# A nanobody against a gamma-glutamylcyclotransferase family protein

Our target was a gamma-glutamylcyclotransferase family protein from unclassified Planctomycetaceae: MTDVESIFVYGSLRTGMPQHSLLAGARFLGETLTLAEFTLFDTGEWPAAITGGKTAITGEVYAVPKDRLVEIDRYERHPSFFRRTQVMLADRRSAWMWIYVAQIQPHWRSLDCGCWQMT

Our starting binder was this nanobody: QVQLVESGGGLVQPGGSLRLSCAASGFTSSLFAFAWFRQAPGKEREGVSWLYLSSGIATYVDSVKDRFTISRHNANNTVYLQMNMLKPEDTAIYYCAATELIGPGPYVGGFDYWGQGTQVTVSS

Predicted structure:
């Protein structure tokens, strides 16, 4: 029996975003927030969430089989670009989140609202 | 299998123009970005331009800004590089590259798929 994992997505994998098809067939479990312990950057092309701030990040929770985690890891260039990390959400669920761990660029803008949108 | 095929290279006089094309085929997943790279004789391959496919955001290295334009044919994953005001320094083999993965901008190690290259020669 294949185990199912909860994931939290806050960027290009969200509903209506360009890479949402990587979640095809996954069960949507609702929209929620992380705890207020992050900083969210807009890189101009995608968002980058890092630990060590006071922002709660808005995102979506999905249930996926473990082999889907491997596909998402590849897209996110885990573990050197984004790192898949277990986090506690504001609704007290645990989920996997891809946290940015590569070099931050000086021109990136912080998103104090915790919400990323394609413009 | 994903294939990238460049065309449109050739010999042109300084100040002239060329339009390179890159036809992508054989992919089973969405591409994230296209890029053009070039390699002059005796030099390392370098990024020229980057196109983020979802947003249409394009970036350019400073040496080609305002002279080169990257664009995409809407439905068929054909990417173009319009090269205007060509200089002898633009002489190189031009490569099309693509990735399915997020990031990282115009760095060679960030691209999964490469074309064979097309020669551009700018000389009087």
């Amino acid at each position: 029996m294949t185990d199912v994992e909860s994931i939290f997505v806050y960027g290009s994998l969200r509903t209506g975003m360009p890479q949402h098809s990587l979640l095809a067939g996954a069960r949507f479990l609702g929209e929620t927030l992380t705890l207020a312990e992050f900083t969210l950057f807009d890189t101009g092309e995608w968002p980058a969430a890092i630990t060590g701030g006071k922002t709660a990040i808005t995102g979506e929770v999905y249930a996926v089989p473990k082999d889907r985690l491997v596909e998402i890891d590849r897209y996110e260039r885990h573990p050197s670009f984004f790192r898949r990390t277990q986090v506690m959400l504001a609704d007290r669920r645990s989920a996997w989140m891809w946290i940015y761990v590569a070099q931050i660029q000086p021109h990136w803008r912080s998103l104090d609202c915790g919400c990323w949108q394609m413009t | 299998q994903v294939q990238l095929v460049e065309s449109g290279g050739g010999l042109v006089q300084p100040g002239g123009s060329l339009r390179l094309s890159c036809a992508a085929s054989g992919f089973t997943s969405s591409l994230f970005a296209f890029a053009w790279f070039r390699q002059a004789p005796g030099k390392e391959r370098e990024g020229v331009s980057w196109l983020y496919l979802s947003s249409g955001i394009a970036t350019y290295v400073d040496s080609v800004k305002d002279r080169f334009t990257i664009s995409r044919h809407n439905a068929n994953n054909t990417v173009y590089l319009q090269m205007n005001m060509l200089k002898p320094e633009d002489t190189a083999i031009y490569y099309c590259a693509a990735t399915e993965l997020i990031g990282p901008g115009p760095y060679v190690g960030g691209f999964d798929y490469w074309g064979q290259g097309t020669q551009v020669t700018v000389s009087s």

Let's begin with the site, numbering each chain sequentially rather than by an antibody scheme. The binder's CDR1 lay against target Trp46, and CDR2 against target Pro18 and Glu45. CDR3 met the target's Arg74 to Arg77 stretch, with binder Ile102 nestled among aromatic rings. All structures and binding effects here were computed, so experiments might tell a different story.

## The loops facing target Trp46, Arg77 and Met118

The first mutant carried Phe32→Leu in CDR1, where the ring had rested on target Trp46. For this mutation, predicted binding was lower. No reliable pose emerged, but leucine may have been a poor substitute for a flat aromatic face.

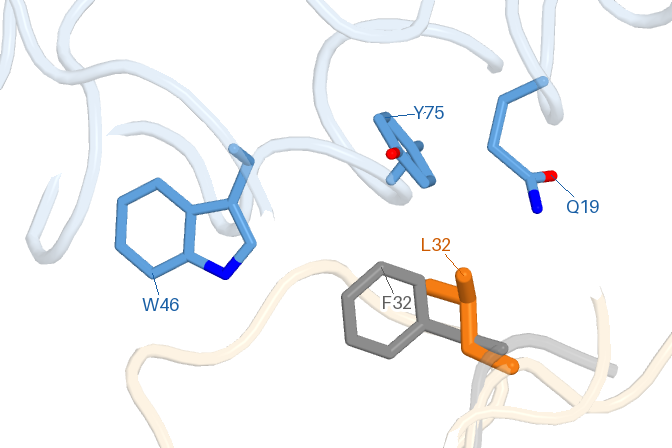
Phe32→Leu is shown near target Gln19, Trp46 and Tyr75, with the old side chain gray, the new one orange and target residues blue. Only one of the repeated predictions is pictured each time, with dashes for its possible hydrogen bonds; the discussion ignores those that don't recur across predictions.

Back on the starting design, Gly110→Met changed a CDR3 residue whose backbone hydrogen-bonded to target Arg77. The computed effect on binding was unfavorable. The binder could not be placed with confidence; perhaps a long, greasy side chain suited this charged neighbor badly.

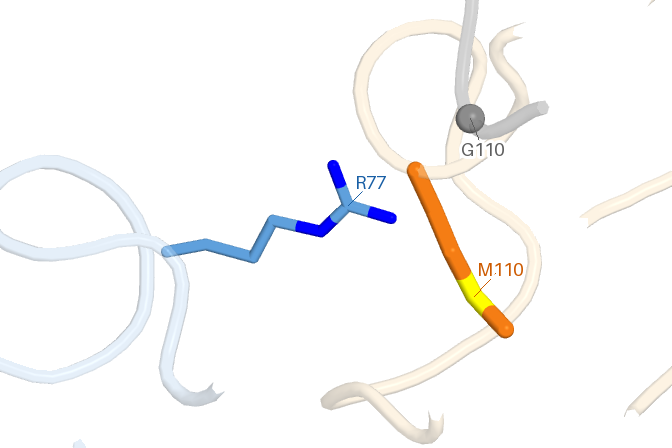
Gly110→Met is shown beside target Arg77.

Next the binder was changed by Ser55→Asp, at a CDR2 serine that grazed target Met118. What followed was a large predicted impairment. The pose was uncertain, so repulsion from nearby target Glu45 was only a possibility.

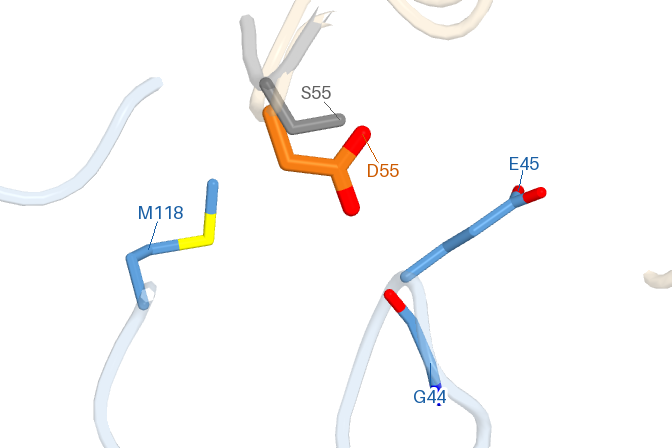
Ser55→Asp is overlaid on the earlier pose, near target Gly44, Glu45 and Met118.

## Around target Glu45 and Arg74

Tyr52→Phe/Leu101→Ile altered two contacts: the tyrosine lay against target Glu45, and the leucine against target Arg74 and Arg77. With both in place, the binder was expected to bind much worse. It found no convincing pose. Losing the hydroxyl or moving the branch point could each have mattered, conservative as both looked.

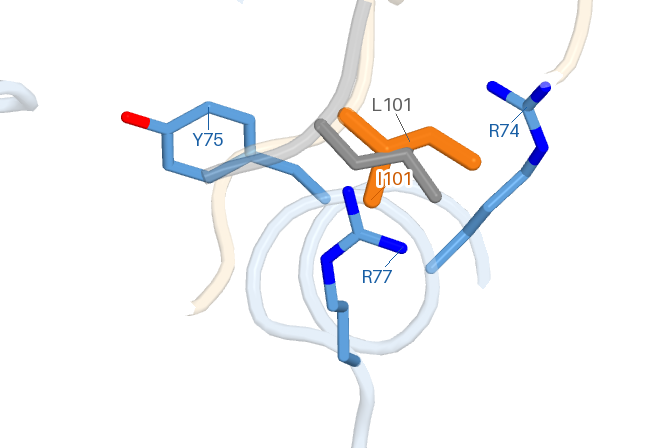
Leu101→Ile is overlaid on the earlier pose, near target Arg74, Tyr75 and Arg77.

Tyr113→Arg replaced a CDR3 residue that only brushed target Arg74. For this mutant, modelled binding fell. No dependable structure explained why, although two neighboring arginines might have repelled each other.

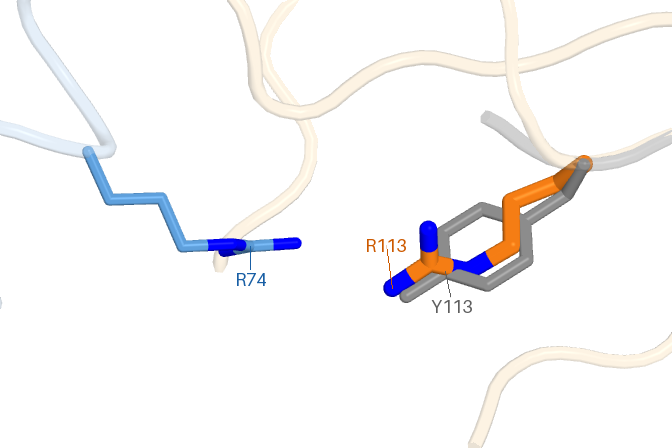
Tyr113→Arg is overlaid on the earlier pose, beside target Arg74.

Then came Ile57→Asn/Phe111→Tyr. The CDR2 isoleucine had skimmed target Gly44, while the CDR3 phenylalanine made no lasting target contact. The predicted effect was favorable, and this became the best design so far, with both mutations carried forward. Asn57 lay against target Glu45 and hydrogen-bonded to it, whereas Tyr111 still made no consistent contact. An amide donating to a carboxylate was the likelier explanation, though neither mutation was tested alone.

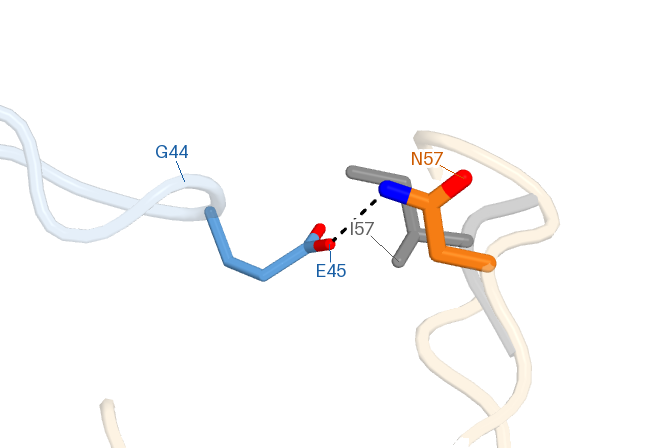
Ile57→Asn is shown with target Gly44 and Glu45.

## CDR2 beside target Pro18 and Met118

On that background, the binder received Ser54→Phe/Leu101→Asp. The serine had touched target Pro18 and Met118, and the leucine target Arg74 and Arg77. A severe loss of computed binding followed, with no trustworthy pose. Aspartate might seem a natural partner for arginines, but it may have sacrificed packing along their hydrocarbon stems. The phenylalanine's share could not be separated.

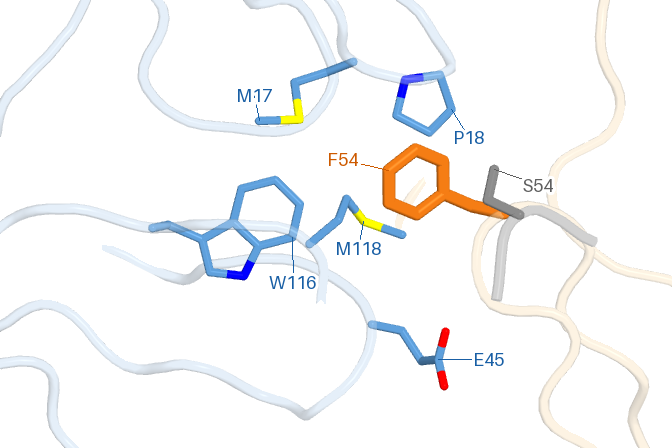
Ser54→Phe is overlaid on the earlier pose, near target Pro18, Glu45 and Met118.

Ser54→Asp changed that same serine alone. With it in place, the binder was predicted to bind worse. Aspartate still touched target Pro18 and Met118, so the likely cost was holding a charge against nonpolar side chains.

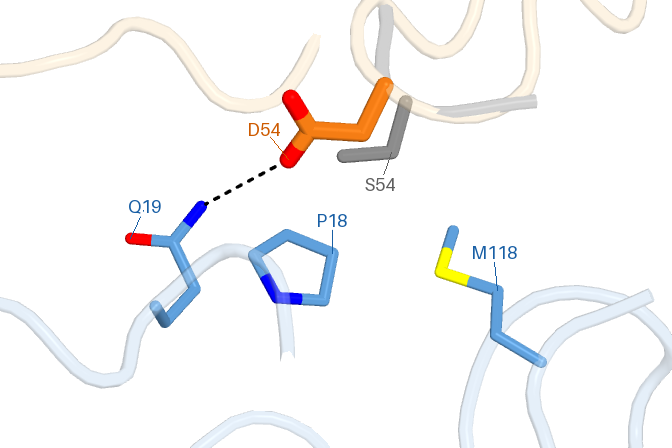
Ser54→Asp is shown with target Pro18, Gln19 and Met118.

Next door, Ser55→Leu replaced a serine that, in the best design so far, hydrogen-bonded to target Glu45. Here predicted binding was lower. Leucine leaned on target Met118, but the hydrogen bond was gone. Together with the earlier aspartate, this suggested a preference for a small, neutral hydrogen-bond donor.

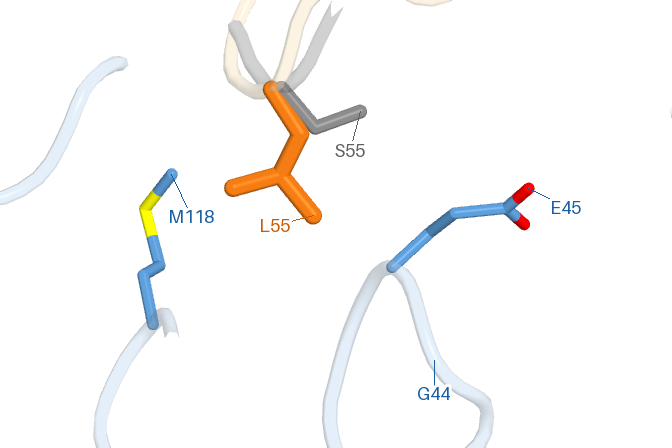
Ser55→Leu is shown with target Gly44, Glu45 and Met118.

## CDR1 and the tip of CDR3

Phe32→Leu/Gly103→Arg revisited the ring on target Trp46 and changed a glycine lightly touching target Trp46, Arg77 and Phe81. The modelled effect was strongly unfavorable, and the pose was unresolved. Leu32 had already fared poorly alone, and arginine may also have crowded the aromatic cluster around binder Ile102.

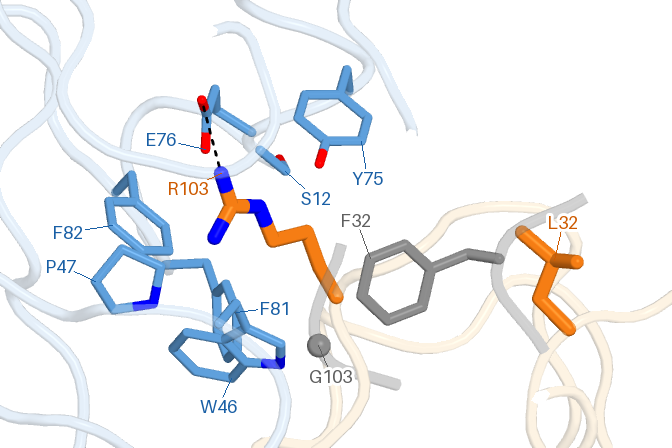
Phe32→Leu/Gly103→Arg is shown with target residues including Trp46, Tyr75, Phe81 and Phe82.

The binder was next changed by Ser30→Ala/Pro104→Gln. The serine had grazed target Pro18 and Gln19, and the proline target Arg77. The result was a predicted impairment. Ala30 held no steady contact, yet Gln104 settled against target Phe81, binder Thr99 gained a hydrogen bond to target Arg77, and the backbone of binder Gly103 gained one to target Trp46. Those gains did not explain the outcome; perhaps proline had helped shape the loop.

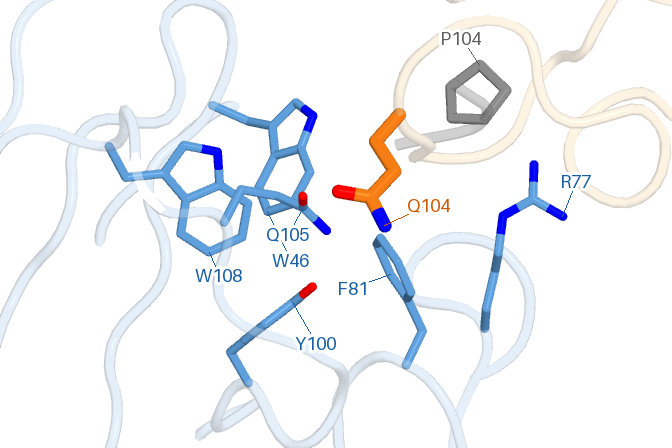
Pro104→Gln is shown with target residues including Trp46, Arg77 and Phe81.

Leu31→Glu/Glu100→Pro altered two light contacts, the leucine's with target Gln19 and the glutamate's with target Arg74 and Tyr75. With this pair, the binder was expected to bind far worse. No clear pose was found. Proline removed both a negative charge and a backbone NH, which could have unsettled CDR3, but Glu31 may have contributed too.

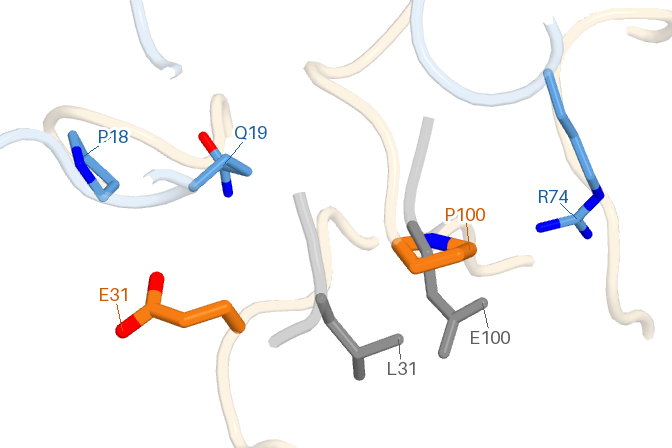
Leu31→Glu/Glu100→Pro is overlaid on the earlier pose, near target Pro18, Gln19 and Arg74.

## Around target Pro18, Gln19 and Arg77

Ser54→Trp/Gly109→Ser returned to the serine on target Pro18 and Met118, and changed a CDR3 glycine that brushed target Arg77. For this pair, predicted binding was higher, and both joined the best design so far. Each new residue kept its predecessor's partners. The broad indole plausibly covered the nonpolar patch better, although Ser109 could have helped. If so, the earlier Phe54 mutant may have suffered mainly from its accompanying Asp101.

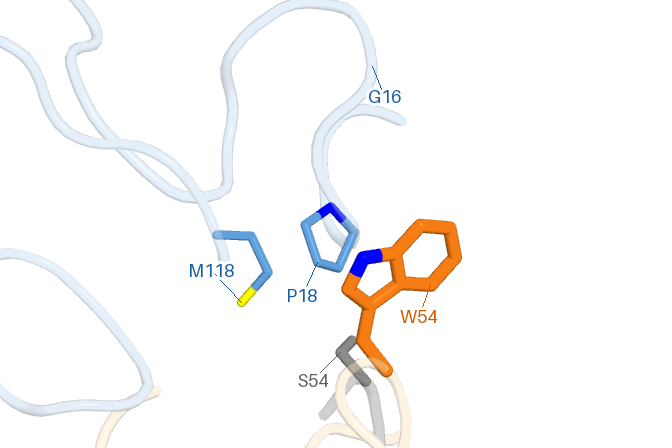
Ser54→Trp is shown with target Gly16, Pro18 and Met118.

Leu31→Asn then changed the CDR1 leucine at the edge of target Gln19. Its computed effect was sharply unfavorable. Asparagine made the same glancing contact, so the interface offered no explanation. Since both polar replacements here appeared in much poorer mutants, leucine may have supported the binder's own loop.

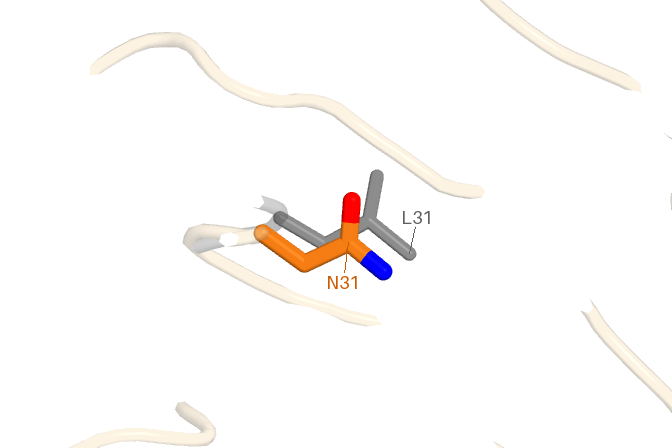
Leu31→Asn is shown with no target residue close enough to draw.

With Leu31 retained, the binder was changed by Gly110→Asp, at the glycine whose backbone bonded to target Arg77. What followed was a predicted enhancement, and the mutation was kept. Asp110 formed a salt bridge with that arginine. Complementary charge probably supplied what methionine could not, though the two were tried on different backgrounds.

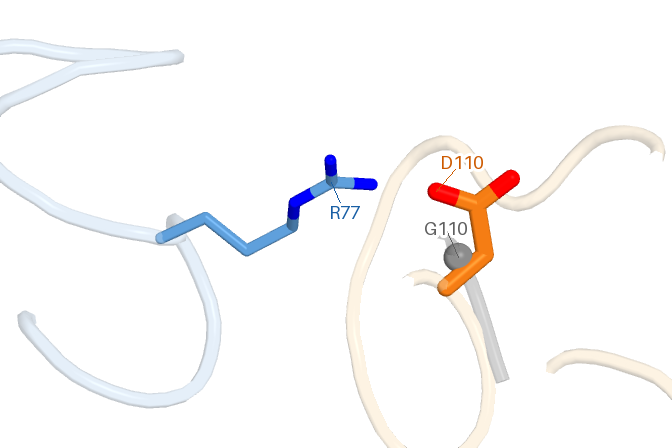
Gly110→Asp is shown beside target Arg77.

## The whole interface

The best design overall carried Ser54→Trp/Ile57→Asn/Gly109→Ser/Gly110→Asp/Phe111→Tyr. It was predicted to bind far better than the start, with moderate confidence in its interface.

Here was its sequence: QVQLVESGGGLVQPGGSLRLSCAASGFTSSLFAFAWFRQAPGKEREGVSWLYLWSGNATYVDSVKDRFTISRHNANNTVYLQMNMLKPEDTAIYYCAATELIGPGPYVSDYDYWGQGTQVTVSS

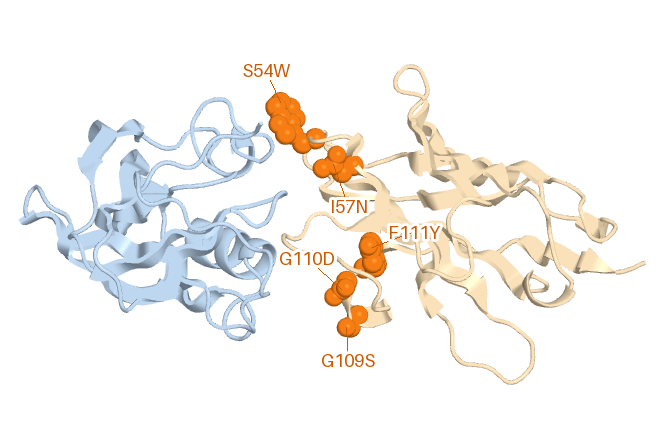
The final complex is shown with the target pale blue, the binder pale orange and the mutated side chains as orange spheres.

So what did this target want? The predictions favored a binder with hydrophobic Ile102, never itself varied, among target Trp46, Tyr75, Phe81 and Phe82, its backbone bonded to target Tyr75 and Arg77. Around it they favored aromatic Phe32 and Tyr52, leucine at 101 and glycine at 103, with acidic Glu100 and Asp110 meeting target Arg74 and Arg77. In CDR2, they favored neutral donors, Ser55 and Asn57, toward target Glu45, and probably a large aromatic at 54 over target Pro18 and Met118.

They argued against aspartate at binder positions 54 and 55, greasy replacements at 55 and 110, arginine at 113, and polar substitutes for Leu31, which seemed to matter despite scarcely meeting the target.